# Nanobody variants against an acidic site on a PIN domain-containing protein

The site on this PIN domain-containing protein poses a problem of charge and solvation. Several carboxylates crowd a helix and its neighboring loops, beside tryptophan and leucine side chains, and a binder that covers them must compensate for the water it displaces.

Target sequence: MRLLLDTHIALWWLGDSPELADEIKDLIDTEPAVYLSAATPWEITVKQSVGKLAGPDDLAERVRDCQLTSLAITAGHGVKAGRLPPLHRDPFDRVLVAQAQTEGLTIVTRDKWIPQYDVPVMHA

Starting nanobody (VHH) sequence: QLQLVESGGGLVQAGGSLRLSCTASGSVYRMGWFRQGPGKEREFVAYIRVDTGSTYYADSVKGRFTISRDNAKNTLYLQMNSLKSEDTAVYYCAAKLLGAGKFAVWGKGTRVTVSS

Computed backbone of the complex, before any changes:
Amino acid sequence: MRLLLDTHIALWWLGDSPELADEIKDLIDTEPAVYLSAATPWEITVKQSVGKLAGPDDLAERVRDCQLTSLAITAGHGVKAGRLPPLHRDPFDRVLVAQAQTEGLTIVTRDKWIPQYDVPVMHA
Amino acid sequence: QLQLVESGGGLVQAGGSLRLSCTASGSVYRMGWFRQGPGKEREFVAYIRVDTGSTYYADSVKGRFTISRDNAKNTLYLQMNSLKSEDTAVYYCAAKLLGAGKFAVWGKGTRVTVSS
């Protein structure tokens, strides 16, 4: 299975948070194809700069360096994200949906809006 | 530096058993076994959560392999029963520290050969 983590899932996994079920943590630990979008460190740094996310100053770098497979954002991802139906306004989530559709990935998320797109979702 | 030292590999006939050991030189958060067969990529076998003792297995080894840990000796074990030729591989002990992401500390490996 080829997984793409949203930002909260990645943070909960890295910090071993009880918010994330053990079964999901075990799956992320052991699946060979687990991706982290470039959108995630971007979202982390934006939220920290406006005071909406607590954590160490280097949180985005810790997430970047946690040995998930990096997924770059391409121009094609950007075009697709902008053209998604207006079901969800969060640009970070729209990029994740576009990337998952393009790259054939399953999004691991707790978000209620992402599953409304035509994209595979693993409900965390 | 955290070091992992494996032992217990060898040659065994199909249907036989072996027990692998791995001693860690310091504190670990998760410990487990991975393996790499001839011409194959490294694959997950089993791991144990050091704090709770909970275990997780690859489907290919469920019911045949048992992972366990002796906390006093800081030693991880893999009991391998009902061995098949498909189990032939180099077996690697692996460990992960809290906040380190995926498994990042690896032993040198111990070879297991299952003959028919």
């Amino acid at each position: 299975m080829r997984l793409l983590l949203d930002t909260h899932i990645a943070l909960w996994w890295l910090g071993d948070s009880p918010e994330l079920a053990d079964e999901i943590k075990d799956l992320i630990d052991t699946e060979p194809a687990v991706y982290l979008s470039a959108a995630t460190p971007w979202e982390i740094t934006v939220k920290q700069s406006v005071g909406k996310l607590a954590g160490p100053d280097d949180l985005a770098e810790r997430v970047r360096d946690c040995q998930l497979t990096s997924l770059a954002i391409t121009a094609g991802h950007g075009v697709k994200a902008g053209r998604l139906p207006p079901l969800h306004r969060d640009p970070f989530d729209r990029v994740l949906v576009a990337q998952a559709q393009t790259e054939g990935l399953t999004i691991v998320t707790r978000d209620k809006w992402i599953p409304q797109y035509d994209v595979p979702v693993m409900h965390a | 530096q955290l070091q992992l030292v494996e032992s217990g590999g060898g040659l065994v006939q199909a249907g036989g058993s072996l027990r692998l050991s791995c001693t860690a030189s310091g504190s670990v958060y998760r410990m487990g076994w991975f393996r790499q067969g001839p011409g194959k990529e490294r694959e997950f076998v089993a791991y144990i959560r050091v704090d709770t003792g909970s275990t997780y297995y690859a489907d290919s080894v469920k019911g045949r392999f048992t992972i366990s840990r002796d906390n006093a000796k800081n030693t991880l074990y893999l009991q391998m029963n009902s061995l098949k030729s498909e189990d032939t591989a180099v077996y690697y002990c692996a460990a992960k520290l809290l906040g380190a992401g995926k498994f990042a500390v690896w032993g040198k490996g111990t070879r297991v050969t299952v003959s028919s």

All structures and binding effects described here come from computational prediction, not from experiment. Residues are numbered sequentially along each chain, without an antibody numbering scheme.

Initially, binder Tyr29 and Arg30 meet target Asp16, while binder Phe44, Tyr47, Arg49, Tyr56 and Lys96 line the target helix from Asp22 to Thr30. Binder Lys102 lies against target Trp13, Gln67 and Leu68. Every replacement is in the nanobody, and each mutant is compared with the parent, the best design up to that point.

(1) Tyr29Phe with Arg30Ser ranks worse than the starting design. In the parent, Tyr29 hydrogen-bonds to target Asp16 and Arg30 forms a salt bridge with it. The mutant has no reliable placement, plausibly because removing both the hydroxyl and the positive charge leaves this loop carboxylate without a partner.

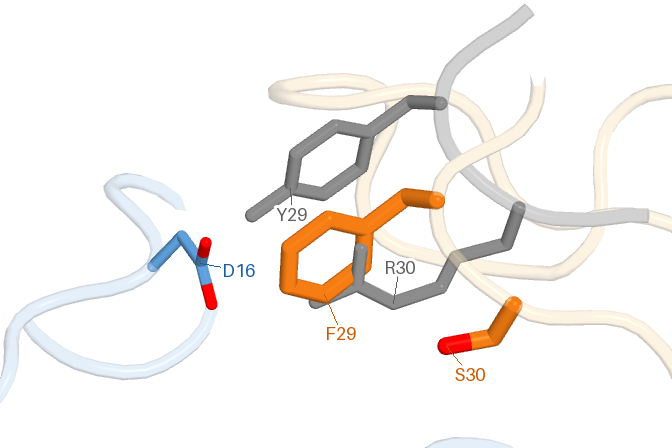
Tyr29Phe and Arg30Ser are shown beside target Asp16, with old side chains in gray, new ones in orange and target residues in blue. Each close-up shows one of several predicted models, with close polar atoms joined by dashes; the text counts only contacts that most of the models share.

(2) Tyr47Lys, Gly99Leu and Ala100Tyr together weaken the modelled interaction. Binder Tyr47 hydrogen-bonds to target Asp26 and Asp29 and rests against Thr30, whereas binder Gly99 and Ala100 only graze the surface. The new contacts are uncertain. Lysine matches the helix in charge but may be a poor substitute for the ring, and the added loop bulk could also matter.

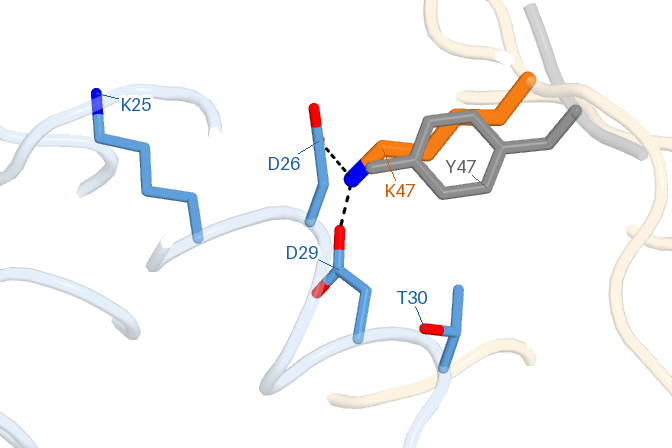
Tyr47Lys is shown with target Lys25, Asp26, Asp29 and Thr30.

(3) Tyr56Thr plus Phe103Glu is disfavored by the calculation. The parent's Tyr56 lies on target Asp26 and Thr30, and its Phe103 brushes target Asp29 and Gln67. No dependable structure emerges, but threonine may be too short to cover the helix, and glutamate brings negative charge toward an acidic surface.

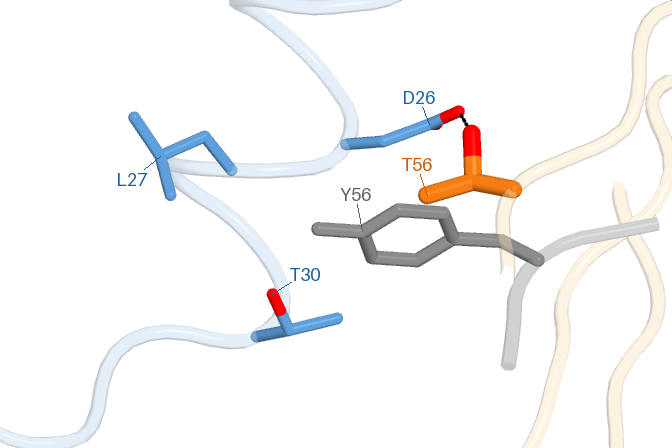
Tyr56Thr appears beside target Asp26, Leu27 and Thr30.

(4) With Arg49Asn and Gly99Phe, the modelled interaction gets stronger, and this mutant becomes the parent. Position 49 trades salt bridges to target Asp22 and Asp26 for a hydrogen bond and packing at Asp26. Where glycine made scant contact, Phe99 covers target Leu14 and Gly15 and forms a main-chain hydrogen bond with Leu14. Binder Arg30 takes over the bridges to Asp22 and Asp26, although it also nears the positive target Lys25. Binder Tyr29 loses its hydrogen bond to target Asp16, and binder Tyr56 leaves target Thr30. The gain could reflect the new nonpolar contact, the rearranged charge pairs or both.

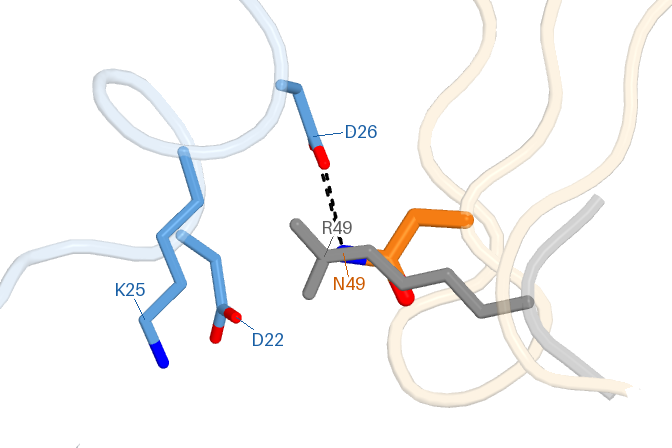
Arg49Asn is shown with target Asp22, Lys25 and Asp26.

(5) Tyr56Asp with Phe103Tyr ranks far worse. In the new parent, Tyr56 rests on and hydrogen-bonds to target Asp26, so an aspartate here would probably face a like charge. Binder Phe103 has only marginal contact, but without a trustworthy model of the mutant the two effects cannot be separated.

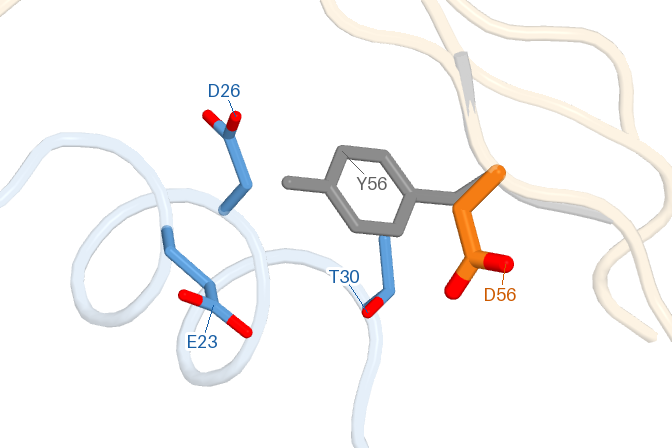
Tyr56Asp is overlaid on the parent's pose near target Glu23, Asp26 and Thr30.

(6) Arg30Lys and Asn49Arg are predicted to destabilize the complex severely. The parent's Arg30 pairs with target Asp16, Asp22, Asp26 and Asp29, and its Asn49 hydrogen-bonds to Asp26. The mutant's geometry is unresolved. Lysine probably cannot span carboxylates as a broad guanidinium group does, and Arg49 may compete for the same partners.

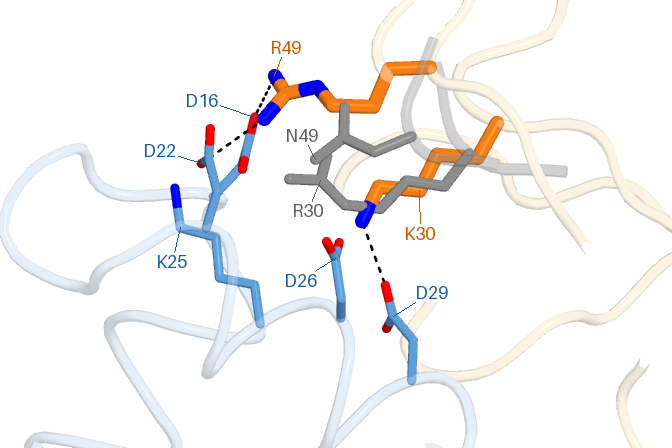
Arg30Lys and Asn49Arg appear among target Asp16, Asp22, Lys25, Asp26 and Asp29.

(7) Arg30Lys paired with Ala100Ser is strongly disfavored by the calculation. The salt-bridge network of binder Arg30 is again at stake, and no credible arrangement is found. Binder Ala100 bonds to target Gln67 through its backbone, which serine could also do, so suspicion falls mainly on the lysine.

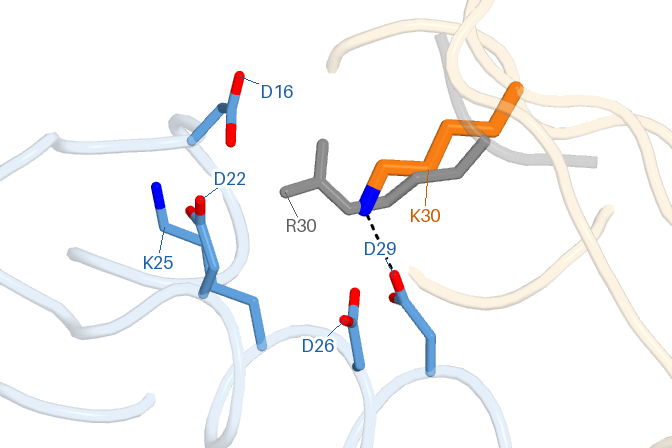
Arg30Lys is shown with target Asp16, Asp22, Lys25, Asp26 and Asp29.

(8) Asn49Arg with Ala100Arg makes the modelled interaction weaker. Arg49 forms salt bridges to target Asp22 and Asp26 in place of the asparagine's hydrogen bond. However, binder Arg30 loses target Asp22 while moving clear of Lys25, and binder Tyr47 loses its hydrogen bond to target Asp29. Arg100 gives up the backbone bond to target Gln67 and merely skims Leu14 and Cys66. The added charges seem to come at the expense of existing contacts.

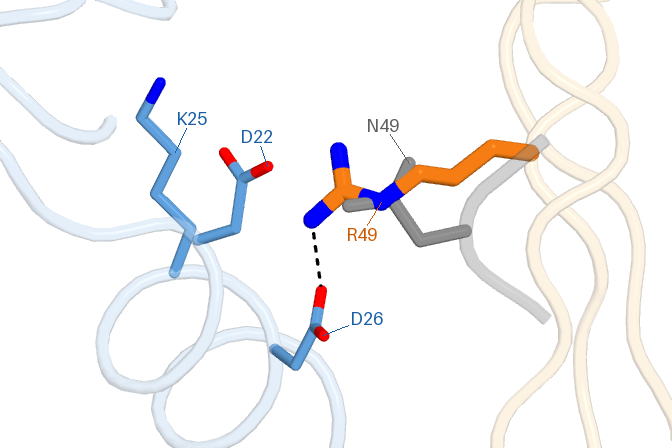
Asn49Arg appears beside target Asp22, Lys25 and Asp26.

(9) The combination of Tyr47Ile, Lys96Tyr and Phe99Tyr ranks far worse. Isoleucine cannot supply the hydrogen bonds from Tyr47 to target Asp26 and Asp29, and tyrosine cannot keep the salt bridge from Lys96 to Asp29. Position 99 also gains a hydroxyl near target Leu14 and Gly15. The mutant cannot be positioned with confidence, so the neglect of Asp29 is only a possible cause.

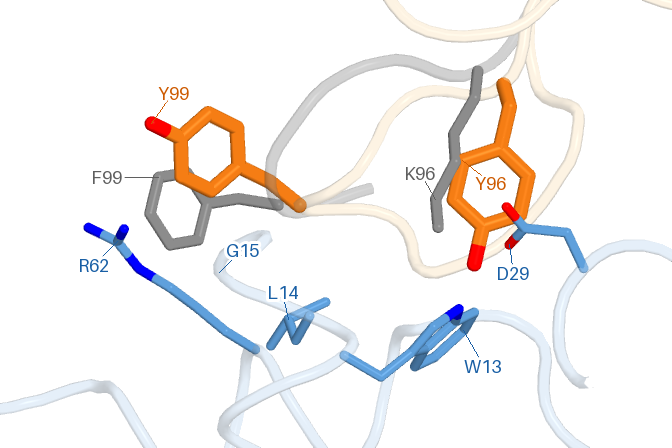
Phe99Tyr and Lys96Tyr are overlaid on the parent's pose near target Trp13, Leu14, Gly15 and Asp29.

(10) Tyr47Phe, Lys96Tyr and Ala104His greatly weaken the modelled interaction. Position 47 keeps its ring this time, but the hydroxyl and the lysine charge that serve target Asp29 both disappear. Binder Ala104 scarcely reaches target Gln67. Although the new contacts are unknown, aromatic bulk appears to be no substitute for these polar groups.

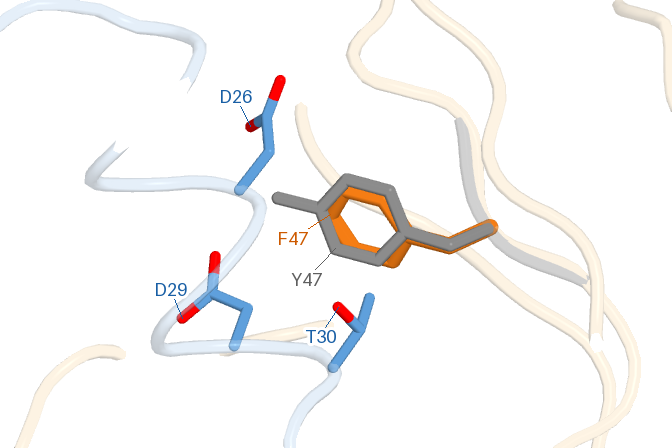
Tyr47Phe is overlaid on the parent's pose beside target Asp26, Asp29 and Thr30.

(11) Thr52Arg plus Tyr56His is heavily disfavored by the calculation. In the parent, Thr52 sits against target Asp22 and Tyr56 hydrogen-bonds to target Asp26. Arginine may be too long for the threonine's place, or histidine too short to reach Asp26, but the predicted structure is too uncertain to decide.

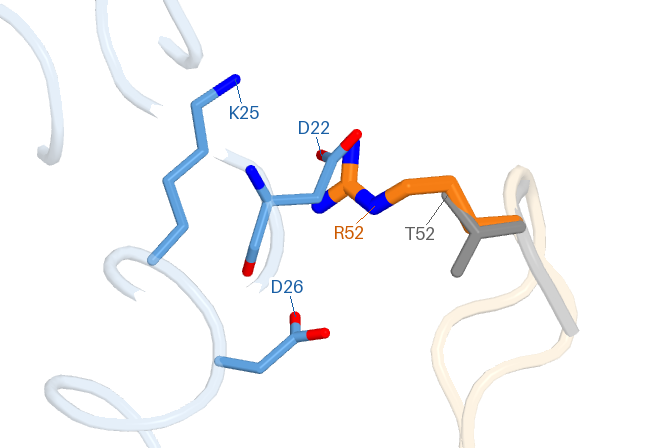
Thr52Arg is overlaid on the parent's pose near target Asp22, Lys25 and Asp26.

(12) Gly101Val, Lys102Met and Phe103Leu are predicted to destabilize the complex greatly. Binder Lys102 lies along target Trp13, Gln67 and Leu68, pairs its main chain with Cys66, and donates hydrogen bonds to the backbone of Ile28 and Glu31. Its neighbors touch the target only lightly. Methionine keeps a long chain but lacks the amine, a likely cost, although no clear binding mode remains to confirm it.

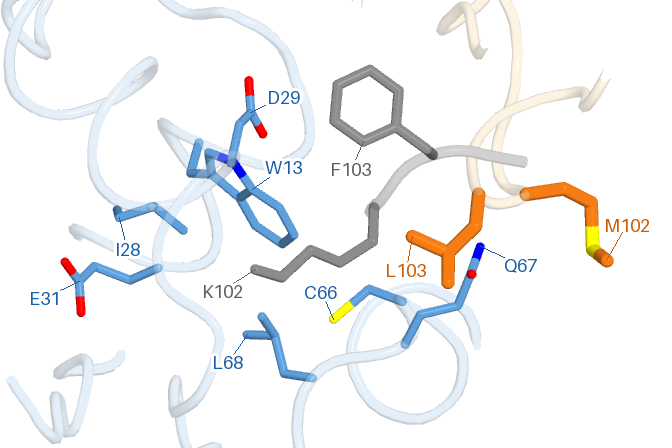
Lys102Met and Phe103Leu are overlaid on the parent's pose near target Trp13, Ile28, Glu31, Cys66 and Gln67.

(13) Tyr47Leu with Tyr56Val ranks far below the parent. Both tyrosines cover and hydrogen-bond to target Asp26, and Tyr47 also engages target Asp29 and Thr30. The mutant's placement is unreliable, but these shorter aliphatic side chains would presumably cover less of the helix and offer its carboxylates no donor.

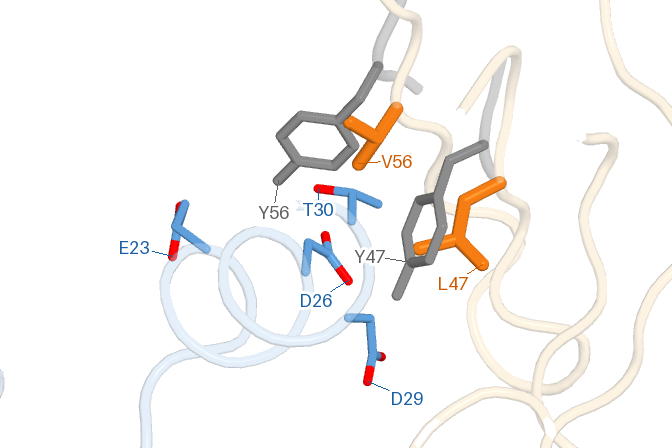
Tyr47Leu and Tyr56Val are shown with target Glu23, Asp26, Asp29 and Thr30.

(14) Tyr29Met, Lys96Arg and Ala100Leu leave the ranking essentially unchanged, and the parent is retained. Met29 still rests on target Asp16, and Leu100 preserves the backbone bond to target Gln67. Arg96 keeps the salt bridge to target Asp29 and the contact with Trp13, adding a hydrogen bond to the Trp13 backbone. Binder Lys102 shifts some packing from target Gln67 to Asp29. Each replacement appears to do much the same job as its predecessor.

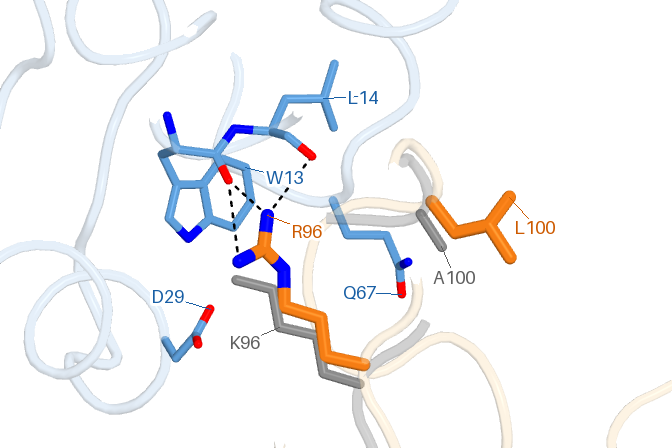
Lys96Arg and Ala100Leu appear with target Trp13, Leu14, Asp29 and Gln67.

(15) With Asn49Arg, Ala100Arg and Ala104Ser, the modelled interaction gets much weaker. The parent's bonds from Asn49 to target Asp26 and from Ala100 to target Gln67 cannot be traced in the poorly defined complex. The arginines are already unfavorable together in mutant 8, and the contacts do not explain the further decline with Ser104.

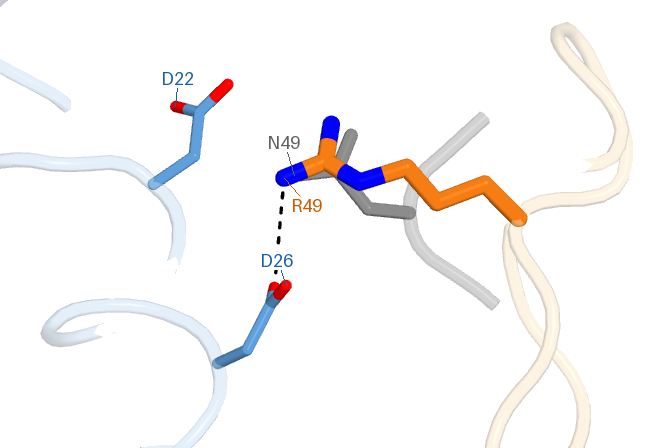
Asn49Arg is shown beside target Asp22 and Asp26.

(16) Asn49Arg combined with Lys96Arg ranks far worse. These positions serve target Asp26 and Asp29, respectively, in the parent, and their new contacts cannot be assigned. Because Arg96 is tolerated in mutant 14, Arg49 is the likelier liability, perhaps through crowding of positive charge near binder Arg30.

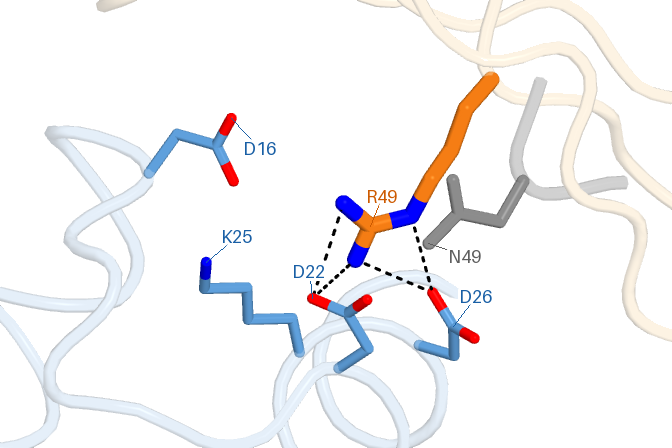
Asn49Arg appears with target Asp16, Asp22, Lys25 and Asp26.

(17) Tyr56His with Lys96Tyr is sharply disfavored by the calculation. The pair removes the hydroxyl facing target Asp26 and the charge paired with target Asp29, and no convincing complex results. Both replacements also occur in earlier low-ranking mutants, but neither is tested alone.

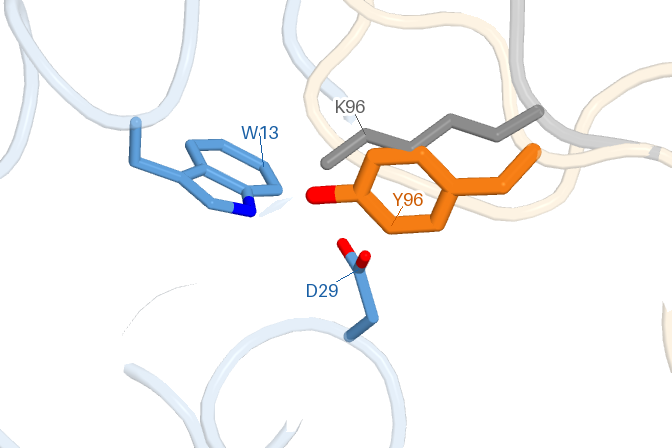
Lys96Tyr is overlaid on the parent's pose beside target Trp13 and Asp29.

(18) Tyr29Leu, Phe99Gly and Ala100Ser are predicted to stabilize the complex, and all are carried into the new parent. Leu29 keeps the contact with target Asp16, and Ser100 the backbone bond to target Gln67. Gly99 retains the main-chain bond to target Leu14 but loses the ring's packing on Leu14 and Gly15. These contacts do not account for the gain. The tolerance of Ser100 does support the suspicion about Lys30 in mutant 7.

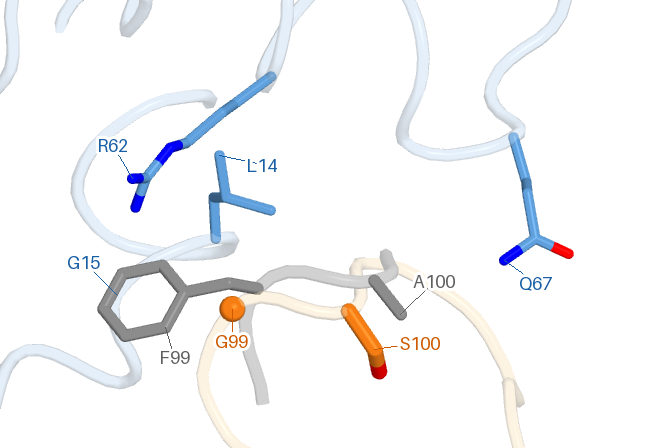
Phe99Gly and Ala100Ser are shown with target Leu14, Gly15, Arg62 and Gln67.

(19) Asn49Tyr with Gly99Phe ranks better, and both replacements are kept. Tyr49 preserves the hydrogen bond and packing at target Asp26 and extends onto Asp22, while Phe99 again covers target Leu14. Binder Lys102 gains a backbone hydrogen bond to target Gln67, and binder Arg30 loses its bridges to target Asp22, Asp26 and Asp29. Broader packing by either ring or both may outweigh the lost charge pairs.

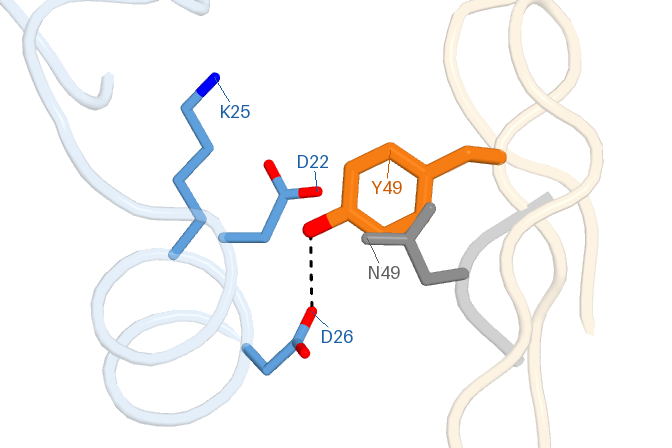
Asn49Tyr appears beside target Asp22, Lys25 and Asp26.

Mutant 19 is the best design overall. It differs from the start by Tyr29Leu, Arg49Tyr, Gly99Phe and Ala100Ser and ranks far better, although its interface is predicted with only moderate confidence.

Final sequence: QLQLVESGGGLVQAGGSLRLSCTASGSVLRMGWFRQGPGKEREFVAYIYVDTGSTYYADSVKGRFTISRDNAKNTLYLQMNSLKSEDTAVYYCAAKLLFSGKFAVWGKGTRVTVSS

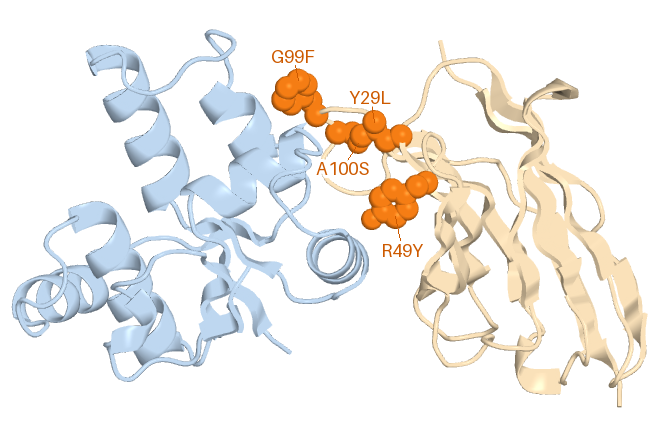
The final complex is shown with the target in pale blue, the binder in pale orange and the side chains that differ from the start as orange spheres.

Because every mutant combines replacements, the preferences of single positions are inferences. Along the acidic helix, the predictions favor neutral side chains that both cover the surface and can donate hydrogen bonds, with binder Tyr47, Tyr49 and Tyr56 gathered around target Asp26. They favor positive charge at particular places: arginine at binder position 30 facing target Asp16, lysine or arginine at 96 facing target Asp29, and lysine at 102, which lies along target Trp13 and reaches the target backbone.

Binder positions 99 and 100 bond through their main chain to target Leu14 and Gln67 and accept some variety. Phenylalanine or glycine serves at 99, and alanine, serine or leucine at 100. Position 29 likewise accepts tyrosine, methionine or leucine against target Asp16.

The predictions disfavor designs that put acidic residues near the helix, replace Tyr47 or Tyr56, shorten Arg30, or remove the charge at 96 or 102. They also disfavor those with extra arginines at 49, 52 or 100, which suggests that on this acidic site the placement of positive charge matters more than its amount.